Side-chain edits in a minibinder against the copper chaperone PCu(A)C

The binder covers a surface of Gynuella sunshinyii PCu(A)C made up of a methionine-rich strand edge, a neighboring nonpolar loop and a helical segment near the C terminus. All effects on binding described here are estimated from computed structures, and none has been tested by experiment.

Target sequence: MVVGFAVAGGNLSLIDAWVREVPPVMQNSAIFFTVKNDSDEDRIIVSASTEVASLTQVHEHKMVDGLMKMREVKAGVKIPAHSSVMFKPGGYHVMLIKLSKPLPVGTEVELTLTFDDGSTLVQNVRVRPDSQLHTNDSN

Starting binder, 63 residues: MKKFYGLSFTFKSEKEAEKAARRLEKLFRELKKKYGVDFLIEIADQPKPDGSRTFTVLVYWYQ

At the outset, binder strand 2 pairs with the backbone of target Met68 and Met70, helix 1 lies against target Leu67 and Lys69, and strands 1 and 3 cover the loop around target Pro23. Each candidate is made from, and compared with, the best design so far, called the parent.

(1) Phe4→Met in strand 1, Glu18→Gly in helix 1 and Ile43→Thr in strand 2 are together predicted to diminish binding. In the parent, Phe4 rests on target Glu21, Val22, Pro23 and Leu133, while Glu18 and Ile43 both meet target Leu67 and Lys69. The candidate cannot be placed reliably on the target, and no single edit can be blamed.

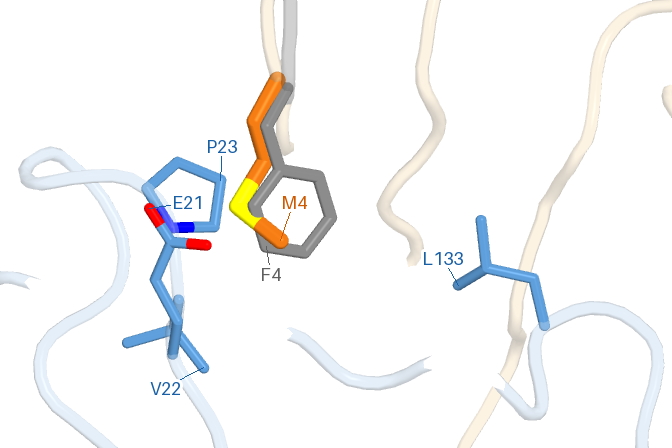
Phe4→Met near target Glu21, Val22, Pro23 and Leu133, with the old side chain gray, the new one orange and target residues blue. Here and below, any dashes link polar atoms that lie close in one sampled model; the discussion ignores those that don't recur across predictions.

(2) Leu7→Phe in strand 1 and Leu40→Trp in strand 2 leave predicted binding about the same. Position 7 only grazes target Met26 in either form. Trp40 trades target Leu133 for His61 and His134, with a backbone hydrogen bond to the latter, but the rearrangement brings no net gain.

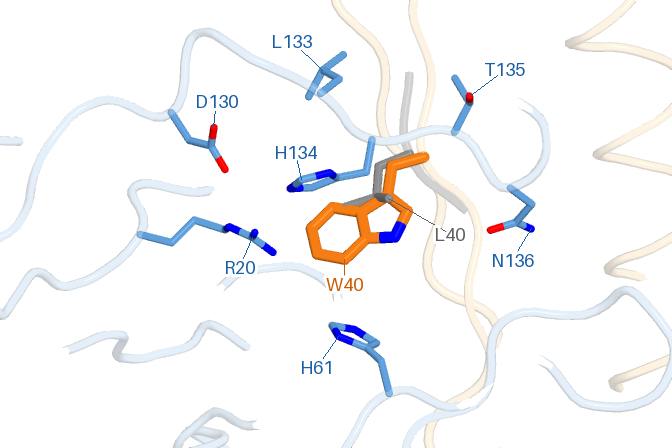
Leu40→Trp with target His61, Leu133 and His134.

(3) With Gly6→Phe in strand 1, the candidate scores below the parent. Gly6 lies just within reach of target Pro23, Val25 and Met26, and its replacement leaves the binding mode uncertain. There may be no room for a ring beside this loop.

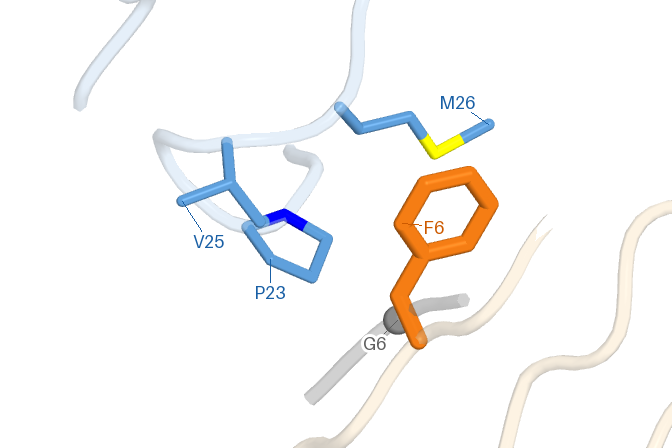
Gly6→Phe with target Pro23, Val25 and Met26.

(4) After Glu18→Phe and the strand 2 edit Asp45→Phe, predicted binding is weaker. The parent's carboxylates form salt bridges with target Lys69 and Arg71, respectively, which phenylalanine cannot do. That loss is a plausible cause, although the candidate yields no dependable complex to inspect.

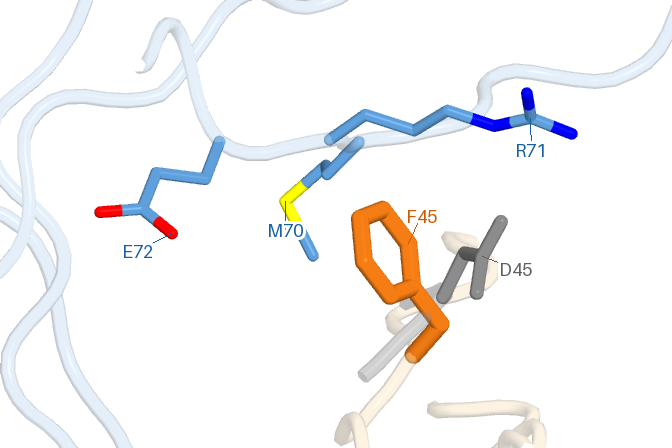
Asp45→Phe, laid onto the parent's pose, with target Met70, Arg71 and Glu72.

(5) Arg22→Gln and Lys32→Val, both in helix 1, score level with the parent. Position 22 loses its hydrogen bond to the backbone of target Asp65 but stays against Leu67, and position 32 gives up a marginal contact with target Asn136. Neither lost contact appears essential.

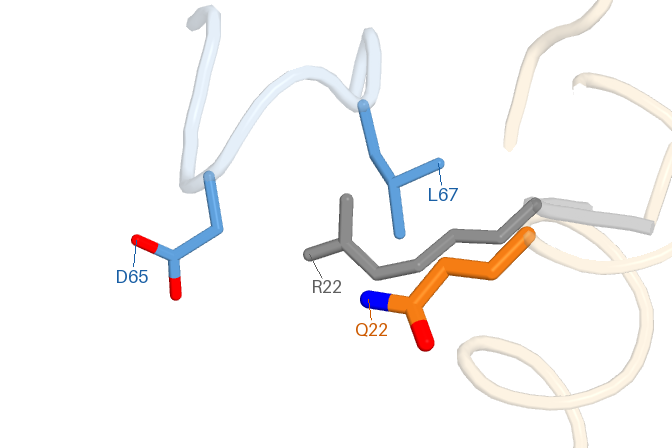
Arg22→Gln with target Asp65 and Leu67.

(6) Ala44→Leu in strand 2 is predicted to boost binding greatly. Alanine scarcely reaches target Met70, whereas leucine nestles against both Met70 and Met95. Burying these nonpolar side chains apparently outweighs the loss of a salt bridge between binder Glu14 and target Arg71. This candidate becomes the parent.

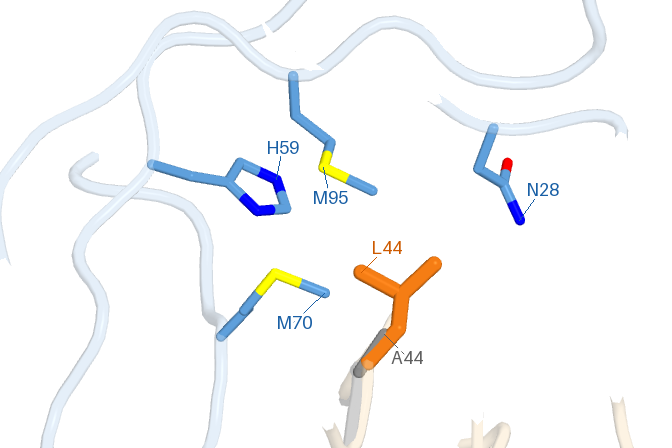
Ala44→Leu with target Asn28, His59, Met70 and Met95.

(7) Combining Phe4→Arg, Glu14→Gln in helix 1 and Leu58→Gln in strand 3 makes predicted binding far weaker. Arg4 gains a salt bridge to target Asp130, but abandons Val22 and Leu133 and brings positive charge close to target Arg20. Gln14 loses the salt bridge to target Lys69, while Gln58 keeps target Met26 and adds a hydrogen bond to Asn28. The new polar contacts probably compensate poorly for nonpolar packing, though the edits are not separated.

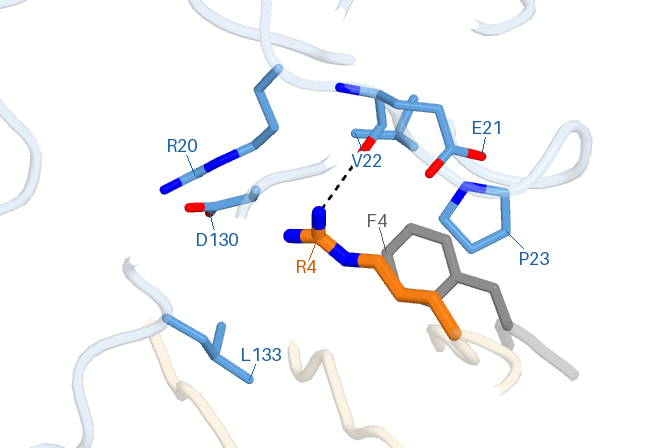
Phe4→Arg with target Arg20, Val22, Pro23, Asp130 and Leu133.

(8) Leu44→Ile scores far below the parent. Both isomers touch target Met70 and Met95, so the contacts alone do not explain the drop. Isoleucine branches closer to the backbone and may fit the methionines less closely.

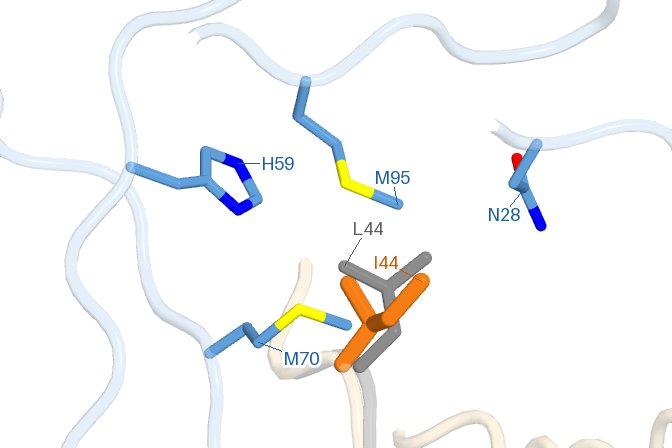
Leu44→Ile with target Asn28, His59, Met70 and Met95.

(9) The helix 1 edits Glu14→Gln, Glu18→Asp and Arg22→Glu have little effect on predicted binding. Gln14 loses its salt bridge to target Lys69, but Asp18 preserves the other one, which may suffice. Glu22 remains on target Leu67 without the hydrogen bond to Asp65.

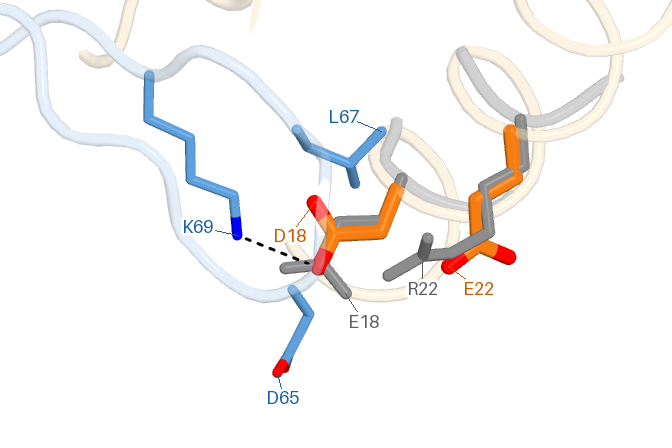
Glu18→Asp and Arg22→Glu with target Asp65, Leu67 and Lys69.

(10) For Gln46→Leu in strand 2, predicted binding is essentially unchanged. Both side chains lie against target Ile97, and making this contact more hydrophobic brings no evident benefit by itself.

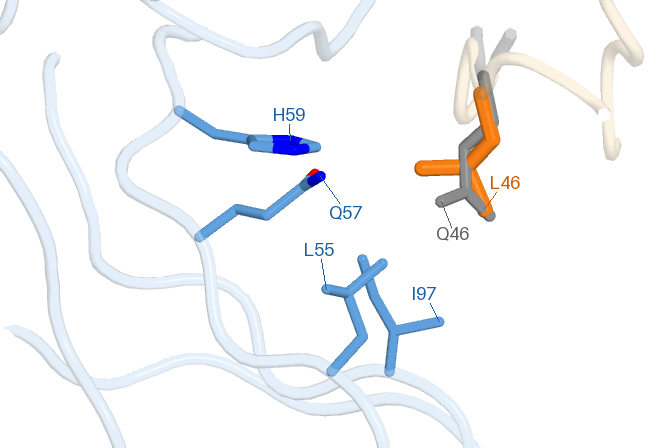
Gln46→Leu with target Leu55, Gln57, His59 and Ile97.

(11) Lys32→Arg scores about the same as the parent. In this parent, Lys32 touches target Asn136 and Asn139, while arginine finds no lasting partner. These contacts with the target's tail seem to contribute little.

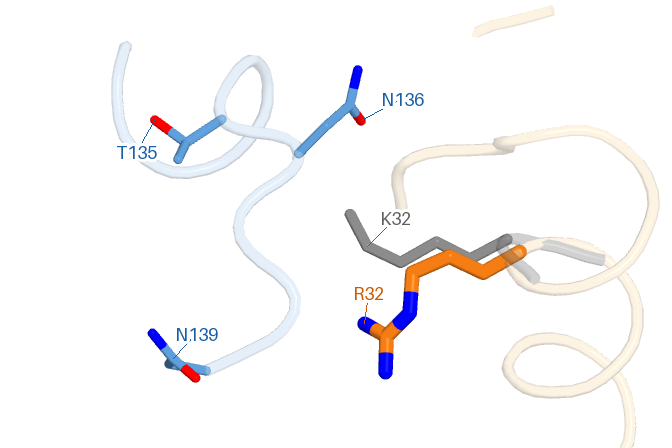
Lys32→Arg with target Thr135, Asn136 and Asn139.

(12) Leu7→Met, Arg22→Tyr and the strand 2 edit Pro47→Glu are jointly predicted to boost binding. Met7 still only brushes target Met26, and Tyr22 retains both the packing against target Leu67 and the hydrogen bond to the Asp65 backbone. Where proline had no steady partner, Glu47 forms a salt bridge with target Lys74. The charge pair or the aromatic ring could contribute, but neither is isolated. All three edits are carried forward.

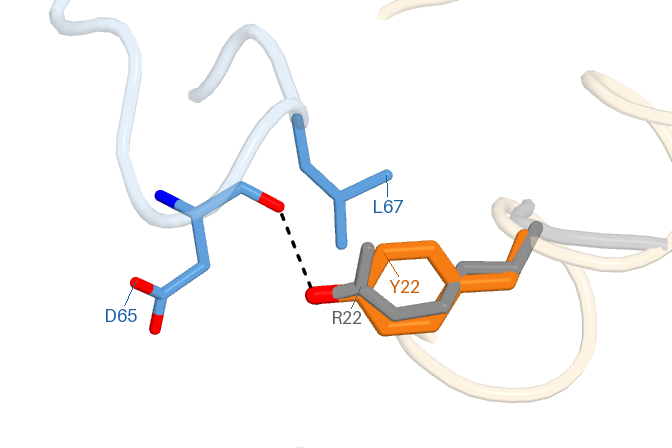
Arg22→Tyr with target Asp65 and Leu67.

(13) With Lys32→Phe, Ile43→Met and Glu47→Asp, predicted binding holds steady. Phe32 lets go of the target's tail. Met43 keeps the backbone hydrogen bonds to target Met68 and Met70 while touching Leu67 and Lys69, and Asp47 pairs with target Arg71 as well as Lys74. Preserved strand pairing and charge may explain the tolerance.

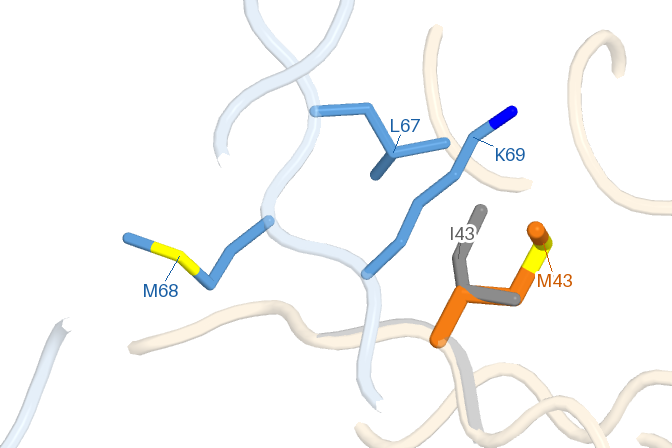
Ile43→Met with target Leu67, Met68 and Lys69.

(14) A candidate carrying Phe4→Leu, Lys32→Arg and Leu58→Met scores on a par with the parent. Leu4 holds target Glu21, Val22 and Pro23 but loses Leu133, and Arg32 again leaves the tail. Met58 reaches target Asn28 in addition to Met26. Other nonpolar side chains thus seem able to cover this loop.

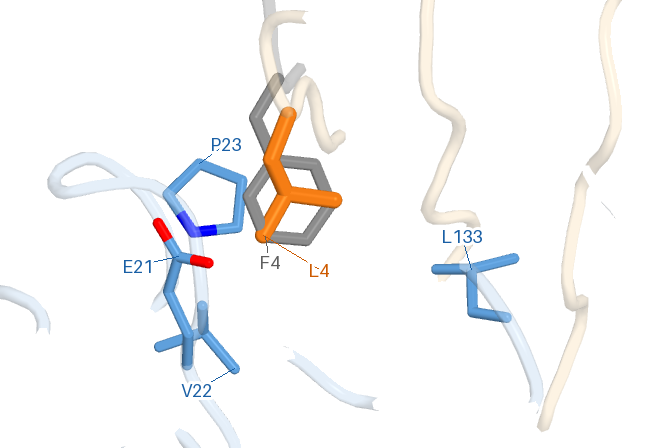
Phe4→Leu with target Glu21, Val22, Pro23 and Leu133.

(15) Tyr5→Glu in strand 1, together with Leu40→Phe and Leu44→Met, is predicted to diminish binding. Position 5 stays at the fringe of target Pro23. Phe40 moves from target Leu133 to Met68 and His134, and binder Phe4 and Asp38 also lose Leu133. Met44 keeps both target methionines and adds His59 and Ile97. Uncovering Leu133 or altering the fit at position 44 could be responsible; a wider reach evidently does not ensure a gain.

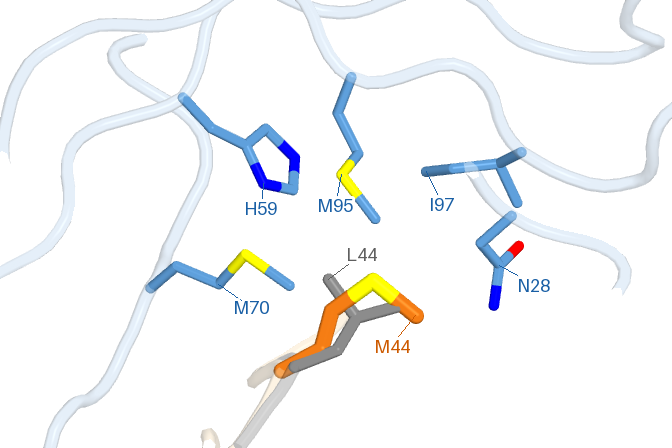
Leu44→Met with target His59, Met70, Met95 and Ile97.

(16) When Glu25→Gln in helix 1 accompanies Gln46→Leu, predicted binding is stronger. Glu25 had no stable contact, whereas Gln25, whose amide can donate a hydrogen bond, engages the backbone of target Gly66. Leu46 stays on target Ile97. Nearby, binder Glu47 gains a backbone hydrogen bond to target Gln57, and binder Pro49 meets target Leu55. Since Gln46→Leu alone was neutral in an earlier parent, Gln25 or the combination probably accounts for the gain. Both edits enter the parent.

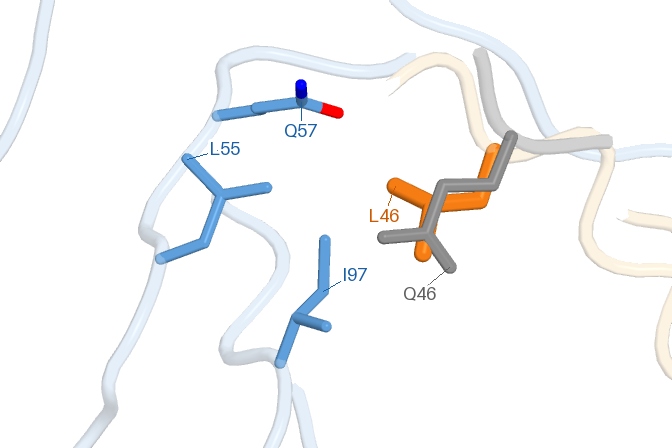
Gln46→Leu with target Leu55, Gln57 and Ile97.

(17) Phe4→Met and the loop edit Asp38→Glu make no appreciable difference to predicted binding. Met4 keeps target Pro23 and Leu133 but loses Glu21 and Val22, and Glu38 gives up contact with target His134. Tolerance of methionine here hints that the other edits mattered more in candidate 1, although the parents differ.

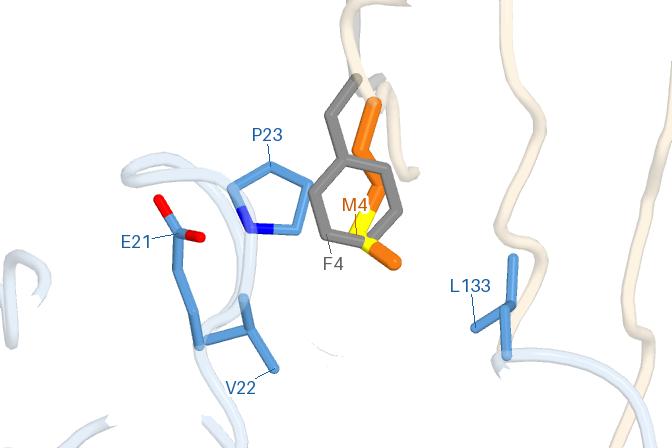
Phe4→Met with target Glu21, Val22, Pro23 and Leu133.

(18) Glu47→Leu scores level with the parent. The salt bridge to target Lys74 and the backbone hydrogen bond to Gln57 both disappear, leaving only a glancing contact with Gln57. The salt bridge therefore looks dispensable here, which cautions against crediting it for candidate 12.

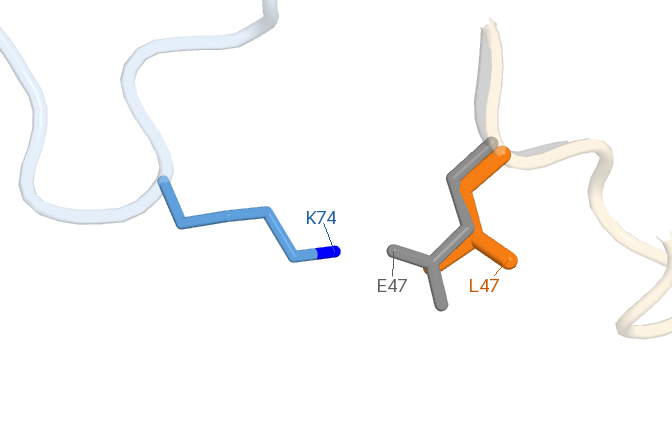
Glu47→Leu with target Lys74.

The best design is candidate 16, which carries Leu7→Met, Arg22→Tyr, Glu25→Gln, Ala44→Leu, Gln46→Leu and Pro47→Glu. Its predicted binding is far stronger than that of the starting binder, and its interface is modeled with confidence.

Final binder: MKKFYGMSFTFKSEKEAEKAAYRLQKLFRELKKKYGVDFLIEILDLEKPDGSRTFTVLVYWYQ

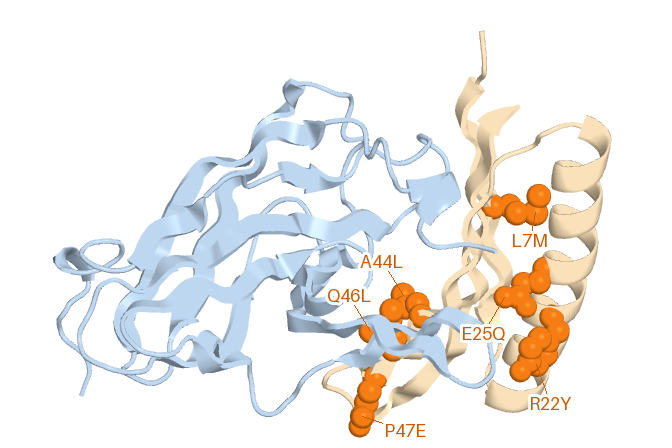
The final complex, with the target pale blue, the binder pale orange and side chains that differ from the start as orange spheres.

Against this target, the predictions favor a binder strand that pairs with target Met68 and Met70 through the backbone of positions 43 and 45, and that sets leucine at position 44 against target Met70 and Met95. This is the clearest preference, since both alanine and isoleucine score far below leucine. Around that core, the favored designs have nonpolar side chains at binder positions 4, 40, 43 and 58, covering the target's Pro23 loop, Leu133 and Leu67. They also keep acidic residues at binder positions 18 and 45, near target Lys69 and Arg71. Binder Glu42 pairs with target Arg20 and binder Tyr60 covers the loop, though neither was varied.

Binder Tyr22 and Gln25, which hydrogen-bond to the target backbone at Asp65 and Gly66, belong to favored combinations, while positions 32 and 47 accept varied side chains. The predictions argue against a bulky ring at position 6 and, on the less direct evidence of combined edits, against making the loop-covering residues polar, replacing both acids at positions 18 and 45 with aromatics, or withdrawing several contacts from target Leu133 at once.